# Designing a nanobody against a DUF2007 domain-containing protein

Target, a DUF2007 domain-containing protein from Flavobacteriaceae: MKDFEKIFEGSSIAAQQIVSILEENNIEPIIKDETESGRLAGFAPKIINNVQVFVHKNELDKGKAIVTSFEQENV

Starting nanobody: QVQLQESGGGLVQPGGSLRLSCAASGSDISTYSLGWYRQAPGKQRELVAAISSSGRTNYADSVKGRFTISRDNAKNTVYLQMNSLKPEDTAVYYCTAFDRSELLLYWGQGTQVTVSS

Predicted complex (target, then binder):
Amino acid sequence: MKDFEKIFEGSSIAAQQIVSILEENNIEPIIKDETESGRLAGFAPKIINNVQVFVHKNELDKGKAIVTSFEQENV
Amino acid sequence: QVQLQESGGGLVQPGGSLRLSCAASGSDISTYSLGWYRQAPGKQRELVAAISSSGRTNYADSVKGRFTISRDNAKNTVYLQMNSLKPEDTAVYYCTAFDRSELLLYWGQGTQVTVSS
């Protein structure tokens, strides 16, 4: 995790679409699903629909551009 | 397989203007999301301007009112009109195109813009 940076945080659906795009561009992301973690631990979730996507800092330029391009077309 | 070719960079005095062009080949870009990024020495690459397939634009705060992104789908080309240039605009400028159908992001090789007296 030291060399990874977050490029997206949002809904599970948007995160899944972003991950698919990253993989098509040969970028392997790390995914953190905070909603599922809180639910599995038996606590009422404090953060709902919170999926975080990280990429290695060497892919940050491409990763940020992918997120920007995705969001530009989805309003 | 889309290739992006930037042109129009160069040396310009503060207060001057440049128009960057980015011609695409290999596919029709009318349905693509397009953009311009820049990277100054020692800095991270940053978004300058983006334009959606429907023509919706987005700009970095530092360039609003001075730069204009536009697209000409008939020429398969995206433009960046840069007015009132400042030394802090000095950077390599890259165009991008995102193909939503193939899920592929394309980058140009970059063009140098230098604003200096």
């Amino acid at each position: 995790m030291k060399d990874f940076e977050k490029i997206f945080e949002g809904s599970s659906i948007a995160a899944q679409q972003i991950v698919s795009i990253l993989e098509e561009n040969n970028i392997e992301p790390i995914i953190k699903d905070e909603t599922e973690s809180g639910r599995l631990a038996g606590f009422a979730p404090k953060i709902i629909n919170n999926v975080q996507v990280f990429v290695h800092k060497n892919e940050l330029d491409k990763g940020k551009a992918i997120v920007t391009s995705f969001e530009q077309e989805n309003v | 397989q889309v290739q992006l070719q930037e042109s129009g960079g160069g040396l310009v005095q503060p207060g001057g203007s440049l128009r960057l062009s980015c011609a695409a080949s290999g596919s029709d870009i009318s349905t693509y999301s397009l953009g311009w990024y820049r990277q100054a020495p020692g800095k991270q690459r940053e978004l300058v301007a983006a334009i959606s397939s429907s023509g919706r634009t987005n700009y970095a705060d530092s360039v609003k009112g001075r730069f204009t992104i536009s697209r000409d789908n008939a020429k398969n080309t995206v433009y960046l009109q840069m007015n009132s240039l400042k030394p802090e605009d000095t950077a390599v400028y890259y165009c991008t195109a995102f193909d939503r159908s193939e899920l592929l992001l394309y980058w140009g090789q970059g063009t140098q813009v230098t604003v200096s007296s």

The site is mostly helical and spans two stretches of the target, Q17 to N25 and L60 to V75. Residues are numbered sequentially along each chain, without an antibody numbering scheme.

The nanobody's CDR1 and CDR2 loops meet target S69, Q72 and E73. Its CDR3 reaches from target I21, E24 and N25 across to A65, I66, S69 and E73, while its framework rests on target D61, A65 and T68.

All structures and binding outcomes here are computer predictions, not measurements. Each design is made from and compared with the baseline, the best design so far, and every substitution is in the nanobody.

## Design 1

What does R56→N + T57→N + F98→H do to the starting nanobody?

Prediction: A large loss, with no reliable complex modelled. In the baseline, CDR2's R56 makes a backbone hydrogen bond to target Q72, which T57 only grazes. CDR3's F98 lies against target I21 and S69. A smaller, more polar histidine may cover that isoleucine poorly, though the three effects cannot be separated.

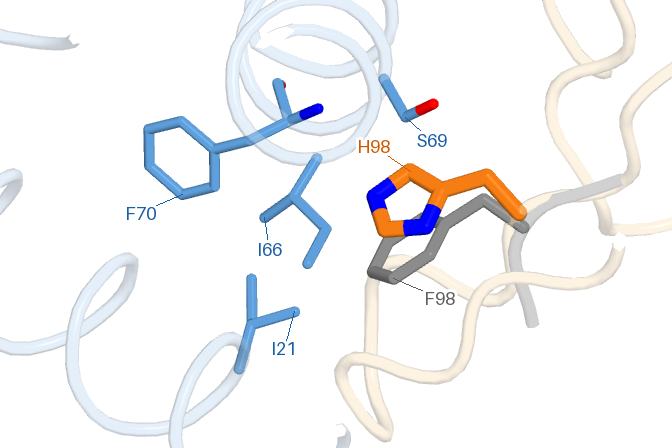
F98→H laid onto the baseline's pose near target I21, I66, S69 and F70, with the old side chain gray, the new one orange and target residues blue. These views use one predicted model apiece and draw its polar contacts as dashes; a bond that most other predictions lack is treated as absent in the text.

## Design 2

How does S33→H + L104→K fare?

Prediction: The predicted loss is large, and the nanobody's placement becomes uncertain. CDR1's S33 sits against target S69 and E73, where a histidine ring may be too bulky. CDR3's L104 touches target E24, whose negative charge should suit lysine, so crowding at 33 is the likelier explanation.

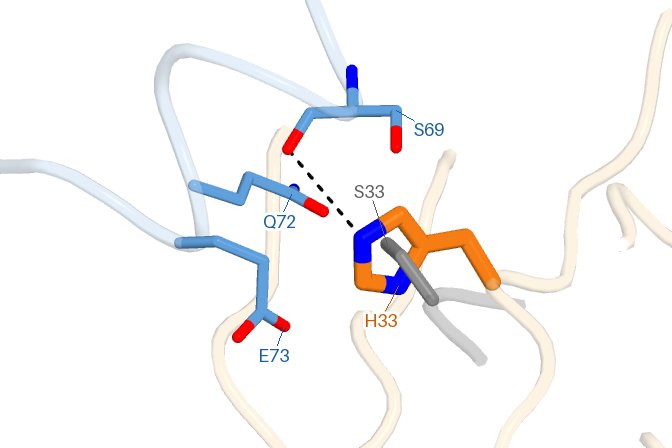
S33→H beside target S69, Q72 and E73.

## Design 3

What follows from S33→T + L103→R + L104→R?

Prediction: Essentially no change, so the baseline stays. T33 keeps serine's contacts, reaches target Q72 and hydrogen-bonds to target E73. In CDR3, R103 retains leucine's contacts with target I21 and E24 and its backbone bond to N25, adding a hydrogen bond to target S20. R104, however, leaves target E24 and only skims N25. These shifts may offset each other.

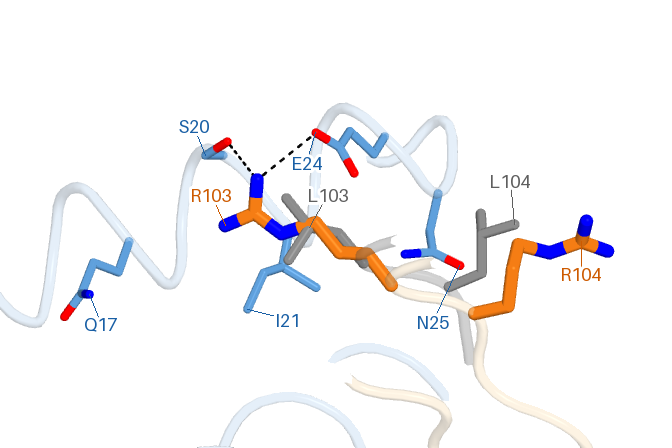
L103→R + L104→R near target S20, I21, E24 and N25.

## Design 4

What is the effect of S33→G + A50→Y + L105→P?

Prediction: A large loss, leaving no dependable binding arrangement. CDR3's L105 covers target A65 and I66 and makes a backbone hydrogen bond to target N25. Proline has no amide hydrogen to donate and restricts the loop's shape. Glycine also removes the side chain at 33, while tyrosine adds bulk in CDR2 near target Q72. Any of these could contribute.

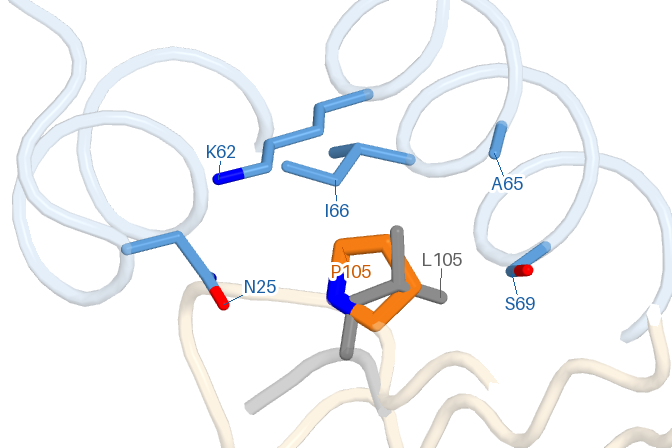
L105→P laid onto the baseline's pose near target N25, A65 and I66.

## Design 5

Where does S53→I + L103→P lead?

Prediction: To a large predicted loss, without a trustworthy complex. CDR2's S53 hydrogen-bonds to target E73 through both backbone and side chain, and isoleucine lacks its hydroxyl. Proline at 103 may disrupt the backbone bond to target N25 and leucine's fit against I21.

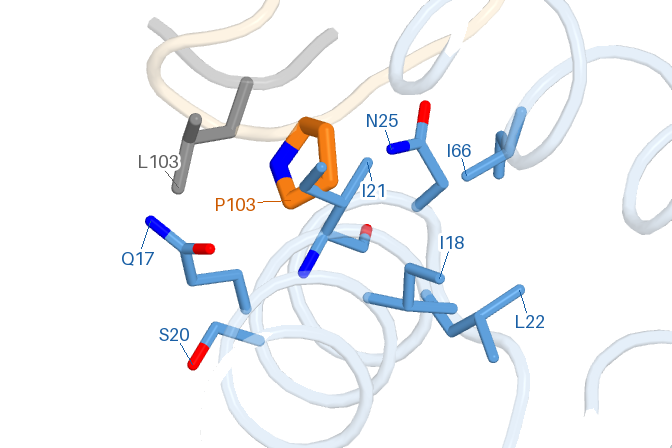
L103→P laid onto the baseline's pose near target S20, I21 and N25.

## Design 6

How does S33→V + R100→L compare with the baseline?

Prediction: It is a plain loss. V33 touches target S69, Q72 and E73, as threonine does in design 3, but has no hydroxyl for a hydrogen bond. In CDR3, L100 still touches target E73 but gives up arginine's salt bridge. Surrounding a glutamate with nonpolar groups is probably costly, despite added contacts from nanobody A50 and S52.

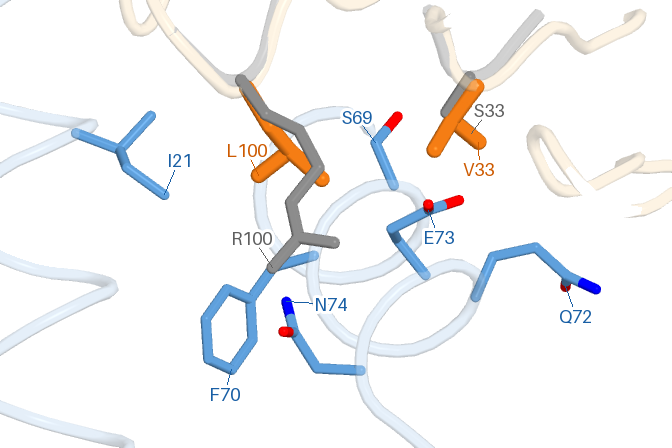
S33→V + R100→L near target S69, F70, Q72 and E73.

## Design 7

What happens with I51→L + R56→K + L105→K?

Prediction: A large loss results, and the binding geometry is unresolved. The CDR2 substitutions are chemically mild: I51 hardly reaches target Q72, and R56 bonds to it through the backbone. Lysine at 105 is more suspect, since it brings charge to the nonpolar patch of target A65 and I66, close to target K62.

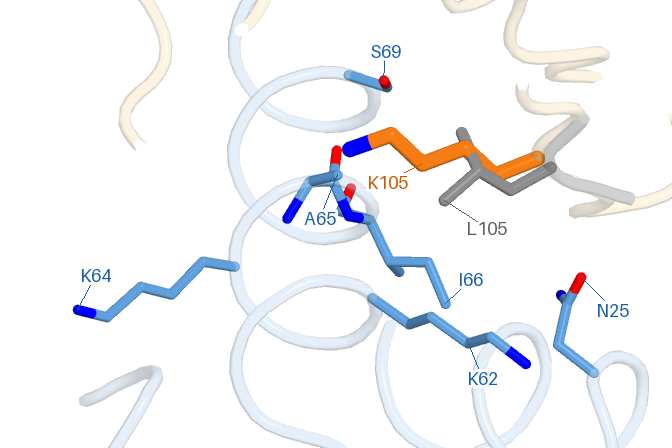
L105→K laid onto the baseline's pose near target K62, A65 and I66.

## Design 8

What comes of S33→I + S53→K + L104→M?

Prediction: The loss is large, with no credible placement on the target. Isoleucine may crowd the space at 33 beside target S69 and E73. Lysine at 53 complements E73 in charge but is much longer than the serine that bonds there. Methionine, near target E24, is a modest change from leucine.

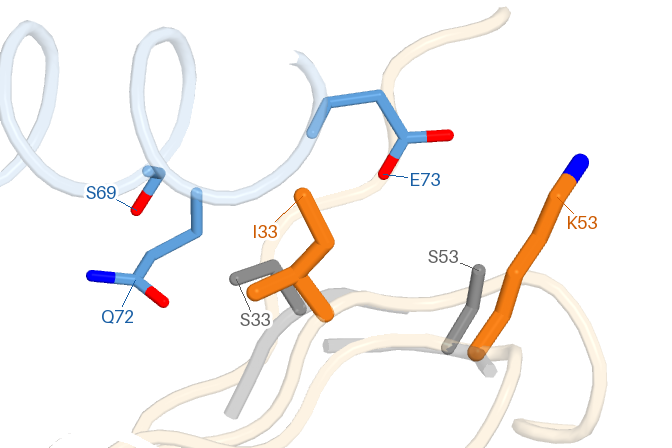
S33→I + S53→K near target S69, Q72 and E73.

## Design 9

How does the nanobody respond to S53→P + R100→K?

Prediction: It takes a large predicted loss, and no arrangement is reliable. Both original residues engage target E73. Proline removes serine's hydroxyl and backbone amide hydrogen. Lysine keeps the charge at 100, though it may not reproduce the geometry of arginine's salt bridge.

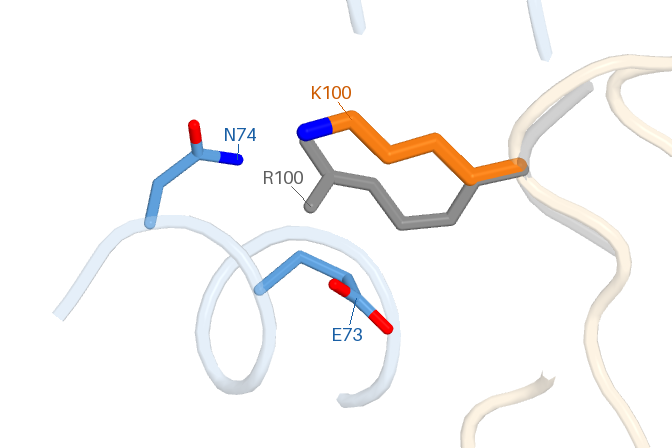
R100→K beside target E73 and N74.

## Design 10

What does S53→I + T57→D do?

Prediction: A large loss, with the complex too uncertain to interpret. Isoleucine again removes the hydroxyl that bonds to target E73, this time with CDR3 intact. T57 only brushes target Q72, which points toward position 53, although aspartate's negative charge could also be unwelcome near this acidic surface.

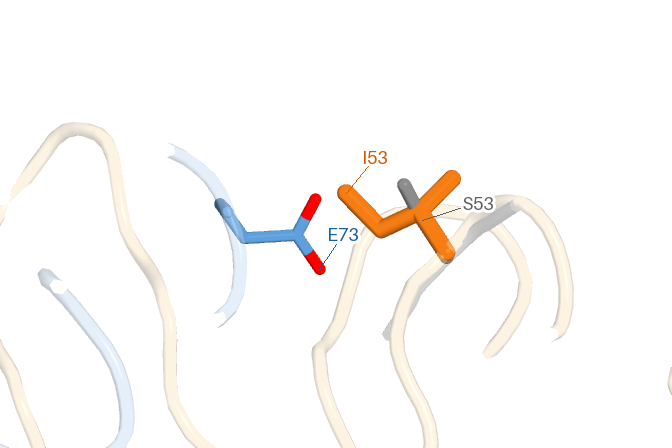
S53→I laid onto the baseline's pose beside target E73.

## Design 11

What is the outcome of A50→I + S53→D + F98→L?

Prediction: The design shows a large loss and no dependable fit. Aspartate at 53 would face the like charge of target E73. Leucine at 98 stays nonpolar but lacks the broad ring that covers target I21 and S69. Isoleucine adds branched bulk at 50 near target Q72. Their separate costs are unknown.

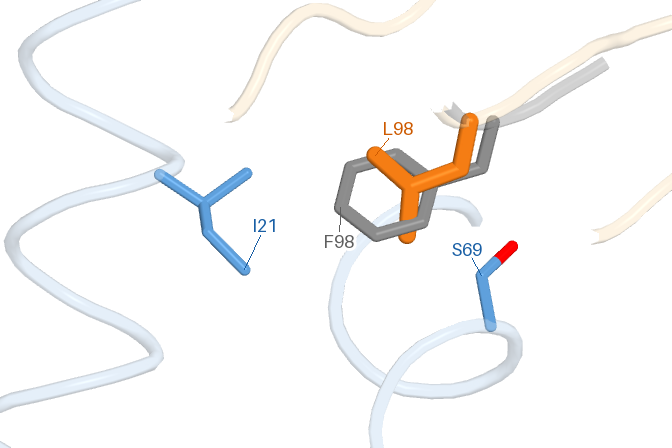
F98→L beside target I21 and S69.

## Design 12

How does S33→T + L104→R + L105→F fare?

Prediction: A plain gain, and this becomes the baseline. T33 again adds contact with target Q72 and a hydrogen bond to E73. R104 goes beyond leucine's simple contact with target E24, forming a salt bridge and a hydrogen bond to its backbone. F105 preserves the contacts with target N25, A65 and I66 and extends to K62.

Design 3 shares the first two substitutions without a gain. That hints at a role for the larger ring at 105, but the two designs also differ at 103.

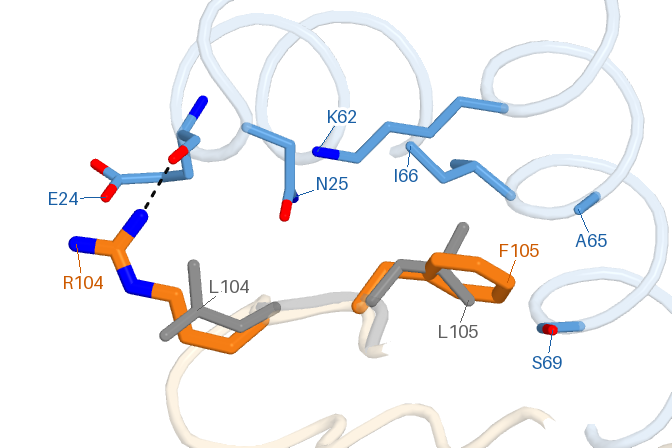
L104→R + L105→F near target E24, N25, K62, A65 and I66.

## Design 13

What does N58→K + L103→R do to this baseline?

Prediction: It brings a plain predicted gain, and both substitutions carry forward. The contacts do not explain why. CDR2 position 58 remains at the fringe of target Q72. R103 keeps target I21, E24 and N25 but drops leucine's contact with S20, and R104 loses its bond to the backbone of target E24. Added positive charge may suit the acidic target.

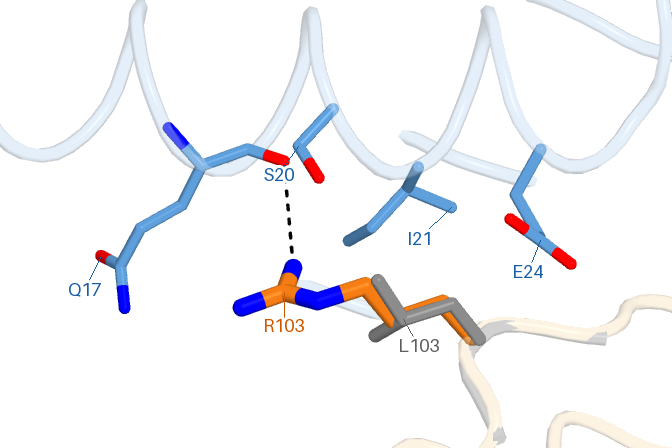
L103→R near target Q17, S20, I21 and E24.

## Design 14

What follows from A50→F + S52→N + S53→L?

Prediction: A large loss, with no settled position for the nanobody. Baseline A50 and S52 both touch target Q72, and S53 bonds to E73. Enlarging all three may overcrowd CDR2, with the rigid ring at 50 and the missing hydroxyl at 53 as plausible causes.

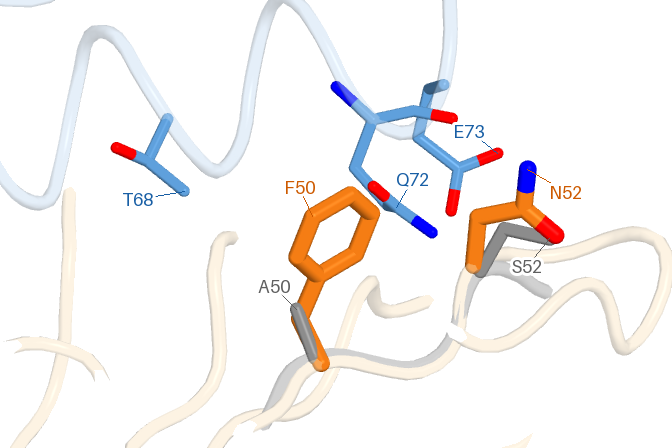
A50→F + S52→N laid onto the baseline's pose near target T68, Q72 and E73.

## Design 15

What is the effect of A50→L + S52→N + R104→K?

Prediction: A plain gain makes this the new baseline. L50 reaches target T68 as well as Q72, plausibly filling space that alanine leaves open. N52 keeps serine's contact with target Q72 and adds a hydrogen bond to its backbone. Where R104 has come to graze target E24, K104 restores the salt bridge and the bond to its backbone.

Elsewhere, nanobody T33 gains a backbone bond to target E73 as S53 loses one, and the framework gives up some contact with target D61 and T68. N52 and K104 also appear in designs 14 and 2, so their partners there, or the different context, probably account for those losses.

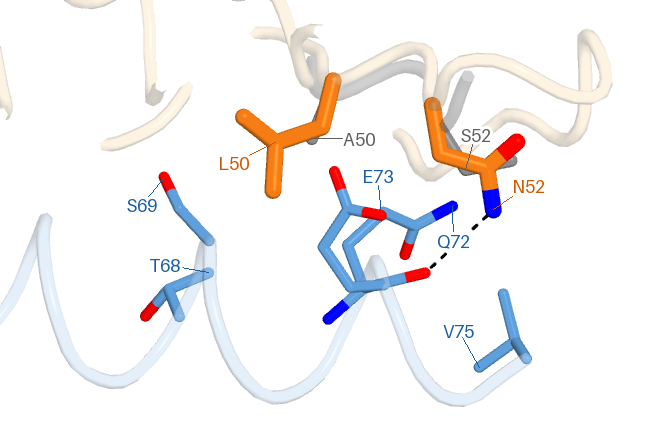
A50→L + S52→N near target T68, S69, Q72 and E73.

## Design 16

Where does L50→Y + N52→R + F98→G lead?

Prediction: The predicted loss is large. R52 trades its bond to the backbone of target Q72 for one to S69 and gains a salt bridge with E73. But Y50 retains only target T68, and G98 loses the ring's contacts with target I21 and E73. Nanobody T33 also loses its contacts with target S69 and Q72 and its backbone bond to E73. New contacts with target F70 apparently cannot compensate.

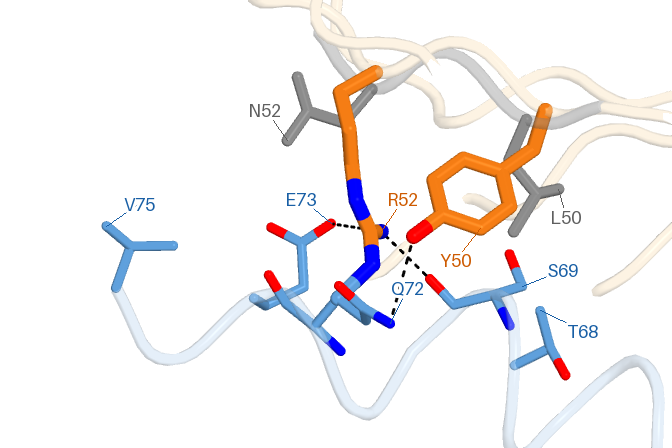
L50→Y + N52→R near target T68, S69, Q72 and E73.

## Design 17

How does L50→N + N52→T + R56→S compare?

Prediction: A plain loss, so the baseline holds. Polar N50 only skims target T68 and Q72, where leucine fits closely. T52 touches target Q72 without bonding to its backbone. S56 keeps the backbone bond to Q72 but loses arginine's contact with target V75. Nanobody T33 also slips off target S69 and Q72, suggesting a looser fit overall.

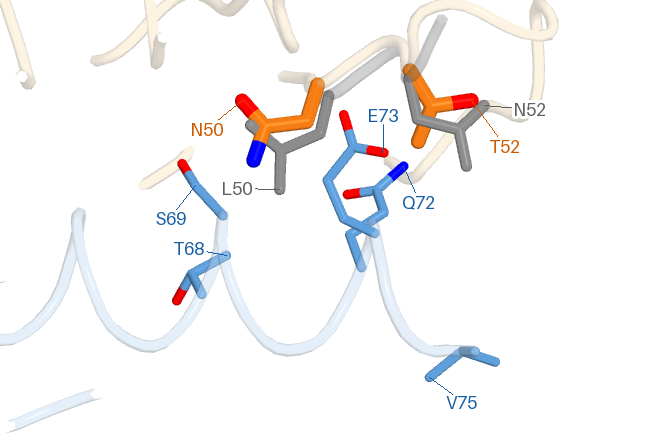
L50→N + N52→T near target T68, Q72 and V75.

## The best design overall

Design 15 is the best, with a large predicted gain over the start and a confidently modelled interface. It carries S33→T + A50→L + S52→N + N58→K + L103→R + L104→K + L105→F.

Final nanobody: QVQLQESGGGLVQPGGSLRLSCAASGSDISTYTLGWYRQAPGKQRELVALINSSGRTKYADSVKGRFTISRDNAKNTVYLQMNSLKPEDTAVYYCTAFDRSERKFYWGQGTQVTVSS

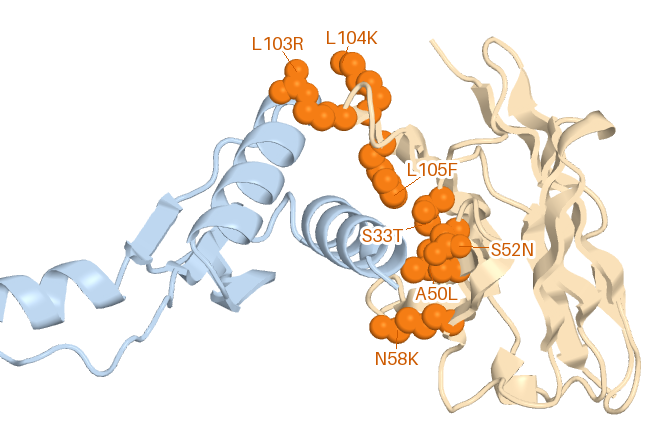
The whole final complex, with the target pale blue, the nanobody pale orange and side chains that differ from the start as orange spheres.

## What this target wants from a binder

Because substitutions always come in groups, these preferences are inferences. The predictions favor a nonpolar center: nanobody F98 against target I21 and S69, and F105 against target A65 and I66, with framework Y37 and W107 alongside.

Around it, they favor positive side chains facing target glutamates. In the final model, R103 and K104 form salt bridges with target E24, while R100 lies against target F70 and E73. The backbone at 103 and 105 bonds to target N25.

Near target T68, Q72 and E73, size and hydrogen bonding both seem to matter. The favored residues are a small hydroxyl-bearing threonine at 33, a medium nonpolar leucine at 50, an asparagine at 52 that bonds to the target backbone, and the long arginine at 56 that reaches target V75.

The predictions discourage proline at 103 or 105, lysine at 105, aromatic rings at 50, bulk at 33 and replacing F98. Every design that replaces S53 also shows a large predicted loss, so serine remains the safer choice there, even though its bonds to target E73 are absent from the final model.